# Mutations in an antibody Fv against a bacterial Sm domain-containing protein

The target, an Sm domain-containing protein from bacteria: MLKKQTLFDDFLRGLLEENADVSIFLINGVRLQGWLDAFDDQVIILKGDLMQLVFRHAVSTVVPNKNVAIPELSKGARV

The starting Fv, with each chain numbered sequentially: VH: EVKLVESGGGLVKPGGSLKLSCAASGFSLSKFIMSWVRQTADKRLEWVASIDVMNDILYSGSVKGRFTISRDIARNILYLQMSSLRSEDTAMYYCARFRFLILAIDHWGQGTLVTVSS VL: DVVVTQTPLSLPVSLGDQASISCRSSEVLVNEYGNTYLEWYLQKPGQSPKLLIYKVSNRYPGVPDRFSGSGSGTDFTLKISRVEAEDLGVYYCFDVHDDNLKFGGGTKLEIK

Modelled complex:
């Protein structure tokens, strides 16, 4: 839980806490837009005009509209 | 404004049960790590339990098997079900919001007092 | 398990004095990414604790710059450069290391 899991989980936790607007690009090239409502080890719930269940294995890139400072991104320093 | 209001404390005999509630407002508790922290009469603080955004749960060794943390996301309420209570469980119980981005507790409730006494 | 020890238990001061509070861990608190998550909280009389410092040395927004945190490994320090009346209360260090969450025993800052 408080022990860091993966960079992906940590990135998602940060976006969730910040209630950040994000674009999720799927491996097939489809772009989804919204903010994170929840996630677990298999899915992301993306909310916007619609609520969408997104399978994590289908995600290519997650692009927030602002930078999120993830605690474990840099060893001893942030760049 | 972030607000955490605990309730459900009281006097209970050893071996008894209580269920604590924490009503959260100003944020969705489903988006944060939520915790219970208790303070004994000697002012010592002890972390009790946490639940994260993925429903992973962690208990301190002193309460594991006796306490259950849970949440009602729709009502924005955090719970602590306490069972098999002992005199050493006597404390002020705080609801706490844990910020993942800084790994610290940024908001505490006012607390609810639990007294376990014969 | 990790044991976190705070000294002193009581710290009498005059207003305007510098104060220094120590927190010592039984284990090195650096995680696998090279980070240390040690915090400082202040509990004023009749209030809940409030966050002052996170990740050893970072002041939480709204915390006066007379508060500073430092340290590494097993030894950590909170300093108050000029104590004001609003700074009185009990100070706690808190260690978040893996899934071990431990508070120090507390240090009461009080007027002598």
């Amino acid at each position: 839980m408080l022990k860091k899991q993966t960079l992906f989980d940590d990135f998602l936790r940060g976006l969730l806490e910040e209630n950040a607007d994000v674009s999720i690009f799927l491996i097939n090239g489809v772009r989804l837009q919204g903010w994170l409502d929840a996630f677990d080890d298999q899915v992301i719930i993306l909310k916007g005009d619609l609520m969408q269940l997104v399978f994590r294995h289908a995600v290519s890139t997650v692009v927030p509209n602002k930078n999120v400072a993830i605690p474990e991104l840099s060893k001893g320093a942030r760049v | 404004e972030v607000k955490l209001v605990e309730s459900g404390g009281g006097l209970v005999k050893p071996g008894g049960s209580l269920k604590l509630s924490c009503a959260a407002s100003g944020f969705s508790l489903s988006k944060f790590i939520m915790s219970w922290v208790r303070q004994t009469a000697d002012k010592r603080l002890e972390w009790v339990a946490s639940i994260d955004v993925m429903n992973d749960i962690l208990y301190s060794g002193s309460v594991k098997g006796r306490f259950t943390i849970s949440r009602d996301i729709a009502r924005n309420i955090l719970y602590l079900q306490m069972s098999s209570l002992r005199s050493e469980d006597t404390a002020m119980y705080y609801c706490a919001r844990f910020r993942f981005l800084i790994l610290a507790i940024d908001h505490w409730g006012q607390g609810t007092l639990v007294t376990v006494s014969s | 398990d990790v044991v976190v020890t705070q000294t002193p238990l009581s710290l009498p001061v005059s207003l305007g004095d510098q104060a220094s509070i120590s927190c010592r861990s039984s284990e090195v608190l650096v995680n696998e990414y090279g980070n240390t998550y040690l915090e400082w909280y202040l509990q004023k009389p009749g209030q809940s604790p409030k966050l002052l410092i996170y990740k050893v040395s970072n002041r939480y927004p709204g915390v006066p710059d007379r508060f500073s945190g430092s340290g590494s490994g097993t030894d950590f320090t909170l300093k108050i450069s000029r104590v004001e009346a609003e700074d009185l209360g009990v100070y706690y260090c808190f260690d978040v290391h893996d899934d071990n969450l431990k508070f120090g025993g507390g240090t009461k800052l009080e007027i002598k």

All structures were predicted, and each effect came from comparing modelled interfaces rather than from measurement.

## Round 1: lysine in place of heavy-chain Phe98

Heavy-chain Phe98, in CDR-H3, lay against target Leu2. Lysine in its place was expected to help, and this design became the template.

The lysine hydrogen-bonded to the backbone of target Ala77, and the pose shifted. Heavy-chain Ser50 and Asp52 left target Met1, while heavy-chain Ile33, Ser50 and Leu58 gathered around target Val79. A long hydrogen-bond donor probably helped secure the target's C-terminal tail.

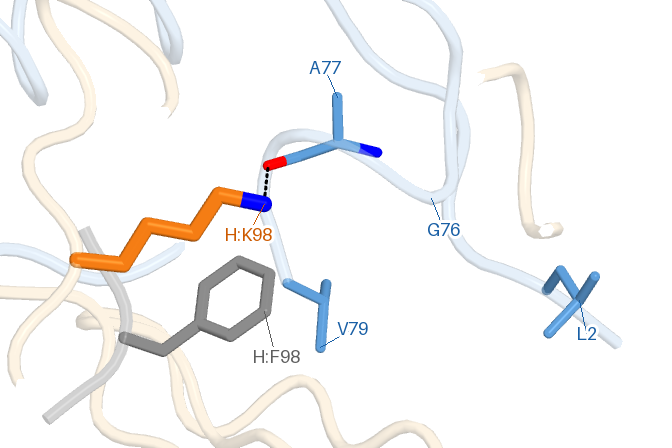
Lysine in place of heavy-chain Phe98 near target Leu2, Ala77 and Val79, with the old side chain gray, the new one orange and target residues blue. These views use one predicted model apiece and draw its polar contacts as dashes; the text follows the consensus of the predictions, so the two can differ.

## Round 2: glutamate in place of light-chain Val30

Light-chain Val30, in CDR-L1, had no consistent contact with the target. Glutamate there was expected to make little difference, and the template stayed. The new side chain also sat away from the target, which probably explained why the added charge was tolerated.

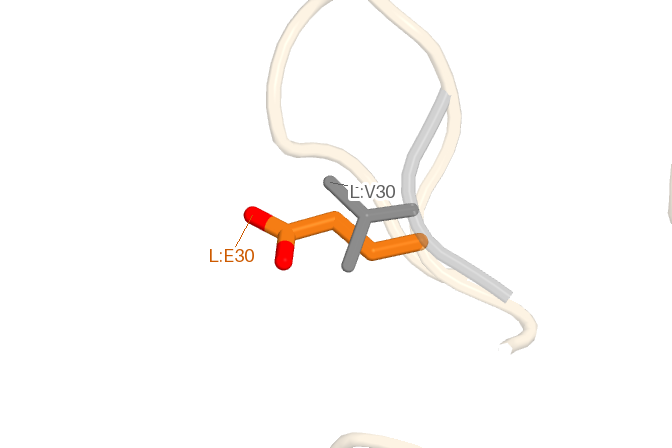
Glutamate in place of light-chain Val30, with no target residue near enough to draw.

## Round 3: aspartate in place of heavy-chain Phe32, histidine in place of light-chain Tyr37, arginine in place of light-chain Asp98

Heavy-chain Phe32 rested on target Glu17, light-chain Tyr37 hydrogen-bonded to the backbone of target Glu72, and light-chain Asp98 skimmed target Ser74 through Ala77. Together, their replacements were expected to hurt badly and were dropped.

No reliable pose emerged. Aspartate might have repelled target Glu17, and histidine might have fallen short of the Glu72 backbone, but this round could not separate the causes.

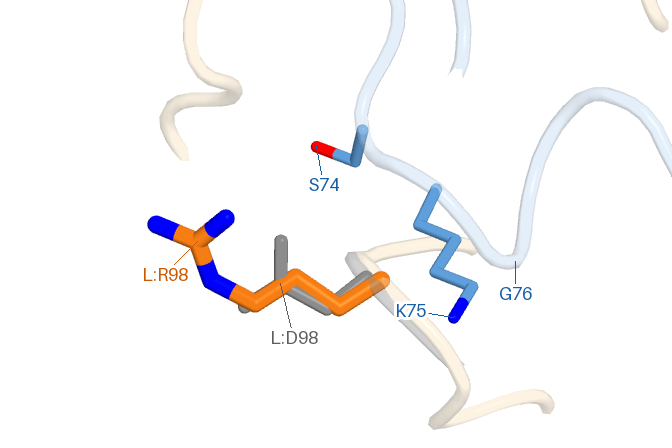
Arginine in place of light-chain Asp98, laid onto the template's pose near target Ser74, Lys75 and Gly76.

## Round 4: methionine in place of heavy-chain Lys98

The template's heavy-chain Lys98 bonded to the backbone of target Ala77. Methionine was expected to hurt, so lysine remained.

Methionine found no lasting partner. The pose moved, with heavy-chain Ile33 and Ser50 releasing target Val79 and the binder returning toward target Met1 and Leu2. Since methionine is similarly long but uncharged, lysine's advantage probably lay in its amino group.

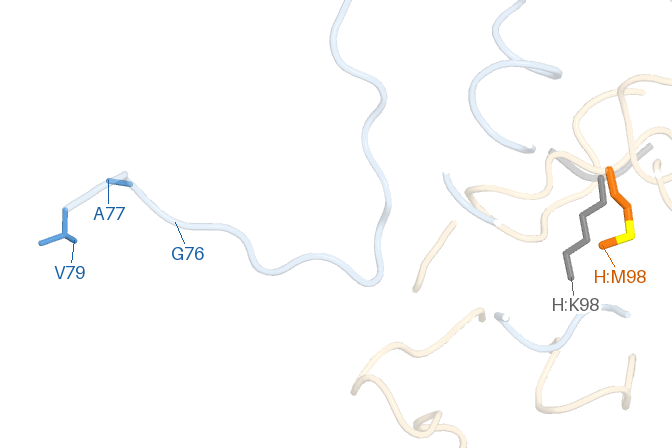
Methionine in place of heavy-chain Lys98 near target Gly76, Ala77 and Val79.

## Round 5: threonine in place of heavy-chain Ile51, tyrosine in place of heavy-chain Leu103, glutamate in place of light-chain Asp99

Heavy-chain Ile51 had no regular target partner, heavy-chain Leu103 in CDR-H3 touched target Leu73 and Ala77, and light-chain Asp99 grazed target Gly76. The combination was expected to help, and all three mutations entered the template.

Tyr103 lay against target Leu73 and Arg78 and hydrogen-bonded to the Val79 backbone. Thr51 stayed out of contact, and Glu99 only brushed the target. Elsewhere, light-chain Glu32 and Asp98 engaged target Ser74. Tyrosine offered a plausible explanation, pairing a broad ring with a hydroxyl, but its share was not isolated here.

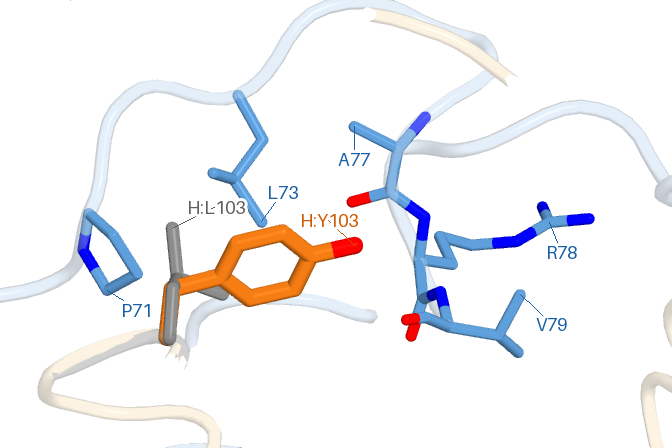
Tyrosine in place of heavy-chain Leu103 near target Leu73, Ala77, Arg78 and Val79.

## Round 6: arginine in place of heavy-chain Asp56, proline in place of heavy-chain Leu101, tryptophan in place of light-chain Tyr37

Heavy-chain Asp56 touched target Lys3 and formed a salt bridge with Arg13. Heavy-chain Leu101 covered target Gly14, Glu17, Glu18 and Val68, and its backbone bonded to Glu17. Light-chain Tyr37 held target Glu72 and Leu73. This set was expected to hurt severely and was not kept.

The complex could not be modelled with confidence. Each mutation had a possible liability: arginine faced positive charges, proline lacked a backbone NH, and tryptophan exchanged a hydroxyl for bulk.

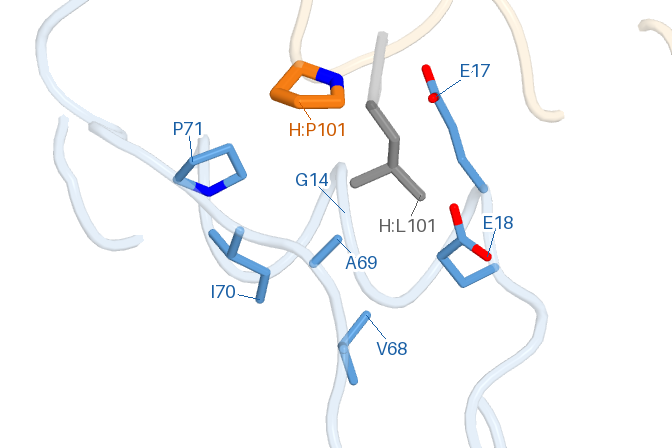
Proline in place of heavy-chain Leu101 near target Gly14, Glu17, Glu18 and Val68.

## Round 7: phenylalanine in place of heavy-chain Leu101

Heavy-chain Leu101 sat between the target helix bearing Glu17 and loop residue Val68. Phenylalanine was expected to hurt a great deal, and leucine stayed.

The ring still met the helix but reached target Ala69 and Pro71 instead of Val68. The backbone bond to Glu17 disappeared, and heavy-chain Phe100 lost target Leu73. The larger side chain probably unseated the CDR-H3 tip.

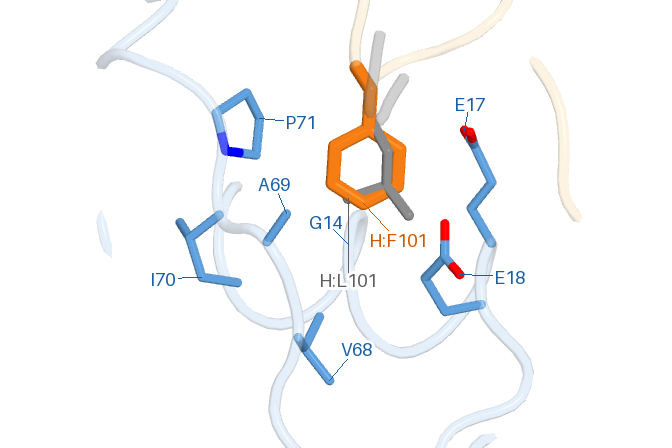
Phenylalanine in place of heavy-chain Leu101 near target Glu17, Val68, Ala69 and Pro71.

## Round 8: leucine in place of heavy-chain Phe100

Heavy-chain Phe100 spanned target Asp10, Arg13 and Gly14 on the helix and Ile70, Pro71 and Leu73 on the loop, while its backbone bonded to Glu17. Leucine was expected to hurt sharply, leaving the template unchanged.

The prediction settled on no dependable pose. Hydrophobicity alone seemed insufficient where a broad, flat ring had joined the two surfaces.

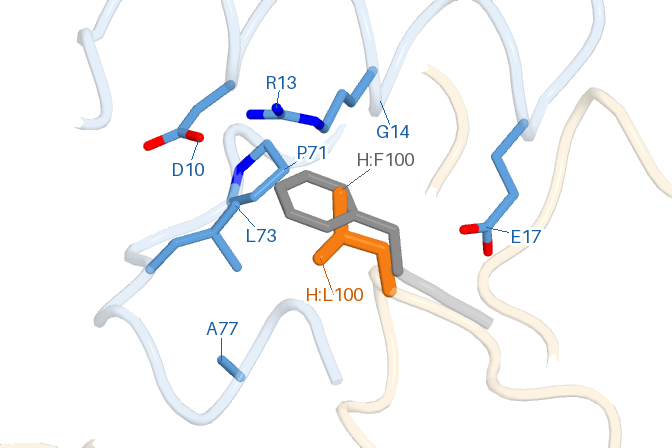
Leucine in place of heavy-chain Phe100 near target Asp10, Arg13, Pro71 and Leu73.

## Round 9: alanine in place of light-chain Asn31

Light-chain Asn31, in CDR-L1, hydrogen-bonded to the backbone of target Glu72. Trimming it to alanine was expected to hurt substantially, so asparagine was retained.

Alanine merely grazed target Ser74, and light-chain Glu32 and Asp98 lost their hold on that serine. The amide had probably positioned the target loop for its neighbours, something a methyl group could not do.

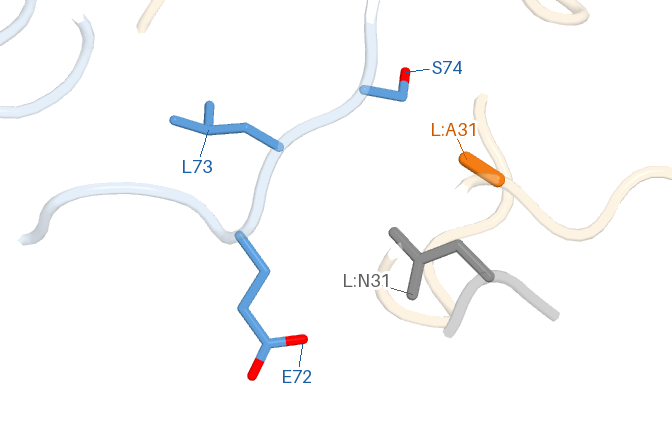
Alanine in place of light-chain Asn31 near target Glu72, Leu73 and Ser74.

## Round 10: valine in place of heavy-chain Phe100

The ring of heavy-chain Phe100 linked the target's helix to its Ile70–Leu73 stretch. Valine, too, was expected to hurt heavily and was set aside.

It kept the backbone bond to target Glu17 but packed only against Arg13 and Pro71. Neighbouring heavy-chain Leu101 lost target Val68 and its own bond to Glu17. As with leucine, a smaller aliphatic group apparently underfilled the site.

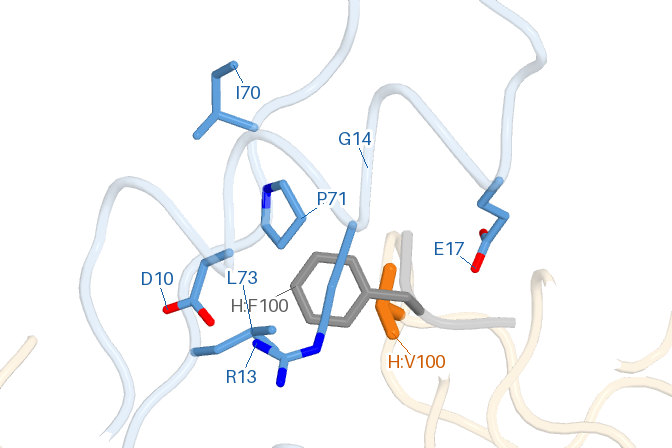
Valine in place of heavy-chain Phe100 near target Arg13, Glu17, Pro71 and Leu73.

## Round 11: proline in place of heavy-chain Leu101

Heavy-chain Leu101 supplied both side-chain packing and a backbone bond to target Glu17. Even alone, proline was expected to hurt greatly, and it was discarded.

No credible pose was found, so this mutation could have accounted for round 6 by itself. Proline cannot donate a backbone hydrogen bond and may also have distorted the loop.

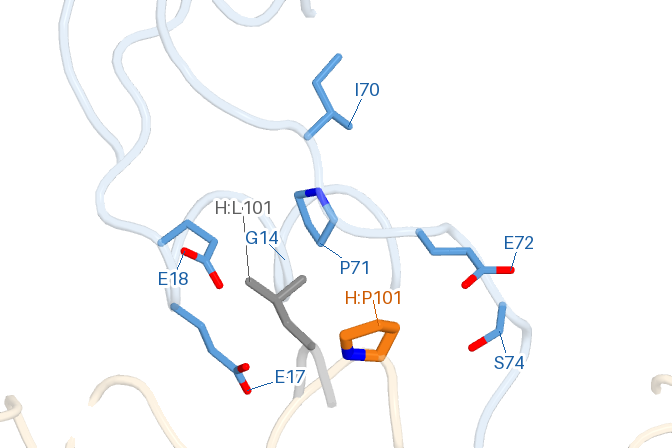
Proline in place of heavy-chain Leu101 near target Gly14, Glu17, Glu18 and Pro71.

## Round 12: histidine in place of light-chain Tyr37

Light-chain Tyr37, in CDR-L1, bonded to the backbone of target Glu72 and leaned on Leu73. Histidine was expected to hurt markedly, and tyrosine stayed.

Histidine gave up both interactions and touched target Ala77 instead. Heavy-chain Tyr103 also lost its bond to target Val79. The position seemed to need tyrosine's precisely placed hydroxyl, which neither histidine nor the earlier tryptophan carried.

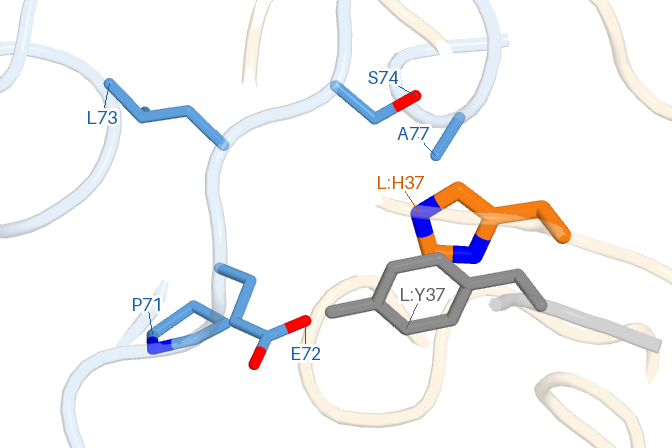
Histidine in place of light-chain Tyr37 near target Glu72, Leu73 and Ala77.

## Round 13: tyrosine in place of heavy-chain Ser50

Heavy-chain Ser50, in CDR-H2, sat against target Val79. Tyrosine was expected to hurt by a wide margin and was not adopted.

The ring met target Leu2 in a shifted pose. Heavy-chain Leu58 lost target Val79, and heavy-chain Lys98, which in this template bonded to the Val79 backbone, let go too. Tyrosine probably crowded the space that the tail had occupied.

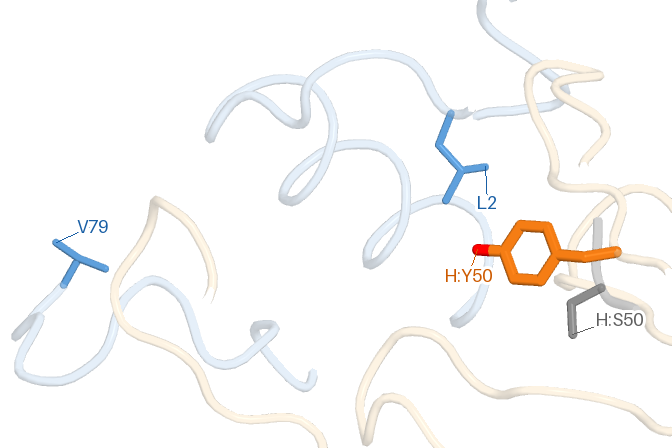
Tyrosine in place of heavy-chain Ser50 near target Leu2 and Val79.

## Round 14: valine in place of heavy-chain Lys98, leucine in place of heavy-chain Tyr103, aspartate in place of light-chain Glu99

Heavy-chain Lys98 and Tyr103 both bonded to the backbone of target Val79, while light-chain Glu99 brushed target Leu2 and Gly76. The three mutations were expected to hurt badly, and the template stood.

Val98 and Asp99 scarcely reached the target, and Leu103 had no stable contact. The pose changed, and heavy-chain Ile33, Ser50 and Leu58 all lost target Val79. Removing both donors plausibly freed the tail, although no single mutation could be blamed.

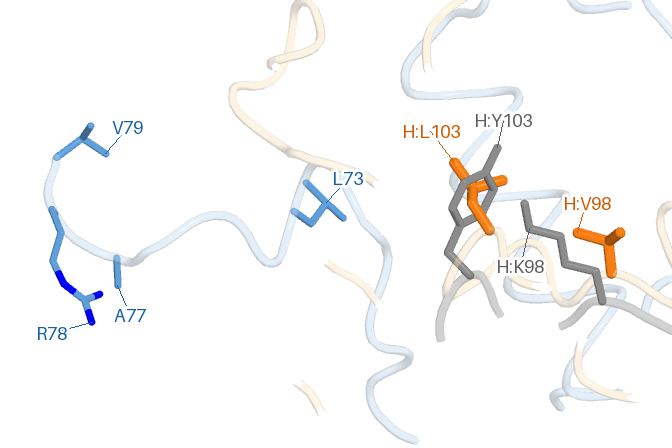
Leucine in place of heavy-chain Tyr103 and valine in place of heavy-chain Lys98 near target Leu73, Arg78 and Val79.

## Round 15: phenylalanine in place of light-chain Leu101

Light-chain Leu101, in CDR-L3, only just reached target Val79. Here phenylalanine was expected to help, and the variant became the template.

The ring packed against Val79, and heavy-chain Asp56 gained a salt bridge with target Lys3. The extra bulk probably closed a gap in the hydrophobic pocket around the valine.

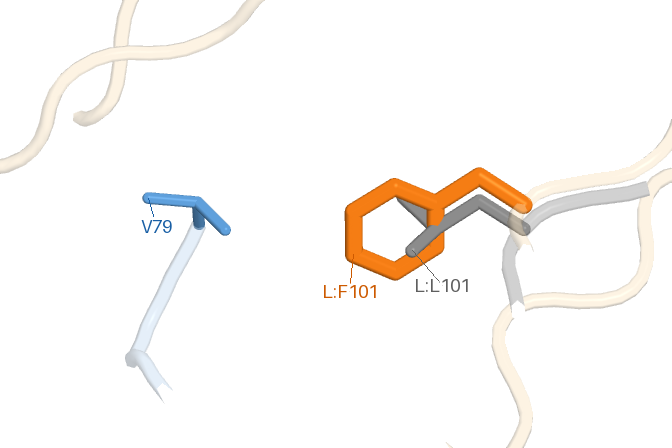
Phenylalanine in place of light-chain Leu101 near target Val79.

## Round 16: leucine in place of heavy-chain Tyr103

Heavy-chain Tyr103 touched target Leu73 and Arg78 and bonded to the Val79 backbone. Restoring the original leucine was expected to hurt, so tyrosine was kept.

Leucine lay against target Pro71 and Leu73 without that bond, and heavy-chain Ser50 lost target Val79. This isolated a benefit of tyrosine, probably from anchoring the tail, and suggested that it had contributed in round 5.

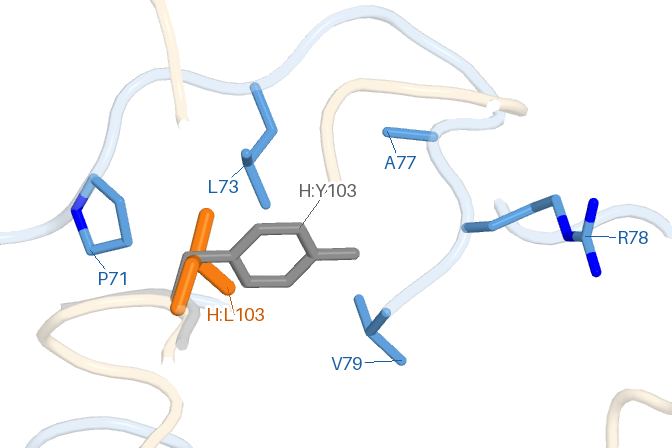
Leucine in place of heavy-chain Tyr103 near target Pro71, Leu73, Arg78 and Val79.

## Round 17: valine in place of heavy-chain Phe100

In the current template, heavy-chain Phe100 touched target Arg78 as well as its earlier helix and loop partners. Valine was again expected to hurt severely and was left out.

It retained only target Arg13 and the backbone bond to Glu17. The pose shifted, and heavy-chain Lys31 lost target Leu36 and Asp37. The added packing around the tail apparently could not compensate for the missing ring.

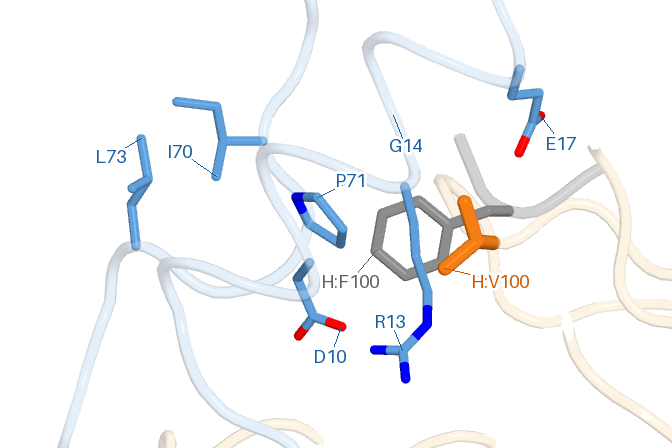
Valine in place of heavy-chain Phe100 near target Arg13, Glu17, Pro71 and Leu73.

## Round 18: leucine in place of heavy-chain Ser30, glycine in place of heavy-chain Lys31, serine in place of light-chain Asn35

Heavy-chain Ser30 grazed target Leu16 and Asp37. Heavy-chain Lys31 packed against both and hydrogen-bonded to target Asn19 and the Leu36 backbone. Light-chain Asn35 bonded to the backbone of target Glu72. Jointly, the mutations were expected to hurt greatly, and none was kept.

The pose became uncertain. Glycine and serine may have removed polar anchors on separate parts of the target, but the individual effects remained unresolved.

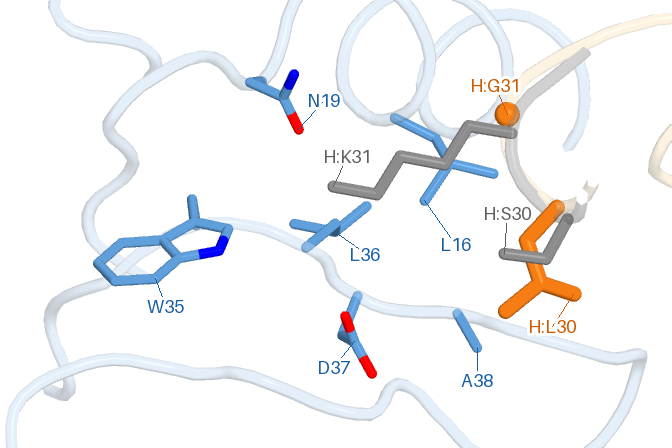
Glycine in place of heavy-chain Lys31 and leucine in place of heavy-chain Ser30, laid onto the template's pose near target Leu16, Asn19, Leu36 and Asp37.

## The final design

The best design came from round 15. It carried heavy-chain Thr51, Lys98 and Tyr103 with light-chain Glu99 and Phe101. Its interface was confidently modelled, and together these mutations were expected to help greatly relative to the start.

Its sequence was: VH: EVKLVESGGGLVKPGGSLKLSCAASGFSLSKFIMSWVRQTADKRLEWVASTDVMNDILYSGSVKGRFTISRDIARNILYLQMSSLRSEDTAMYYCARKRFLIYAIDHWGQGTLVTVSS VL: DVVVTQTPLSLPVSLGDQASISCRSSEVLVNEYGNTYLEWYLQKPGQSPKLLIYKVSNRYPGVPDRFSGSGSGTDFTLKISRVEAEDLGVYYCFDVHDENFKFGGGTKLEIK

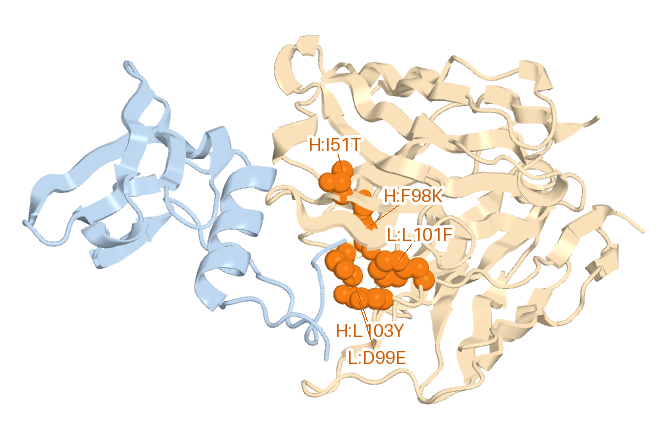
The final complex, with the target pale blue, the binder pale orange and side chains that differ from the start as orange spheres.

## What the predictions favored against this target

Between the target's Asp10–Glu18 helix and its Val68–Leu73 loop, the predictions favored an aromatic ring at heavy-chain 100 and leucine at heavy-chain 101, both with backbone bonds to target Glu17. Heavy-chain Arg99 paired with target Glu17 and Glu18, and heavy-chain Asp52 and Asp56 with target Arg13, although these charges were never tested singly.

The predicted gains centred on the target's C-terminal Val79. Its backbone suited the donors of heavy-chain Lys98 and Tyr103, while the surrounding pocket favored a small residue at heavy-chain 50 and phenylalanine at light-chain 101.

The backbone of target Glu72 called for well-placed polar groups from light-chain Asn31 and Tyr37. Light-chain Asn35 joined them, and heavy-chain Lys31 held target Asn19 and Leu36, but those two were changed only in combination.

The changes to avoid, by these predictions, were smaller aliphatic residues at heavy-chain 100, phenylalanine or proline at heavy-chain 101, bulk at heavy-chain 50, and loss of the side chains that hydrogen-bonded to the target's loop and tail.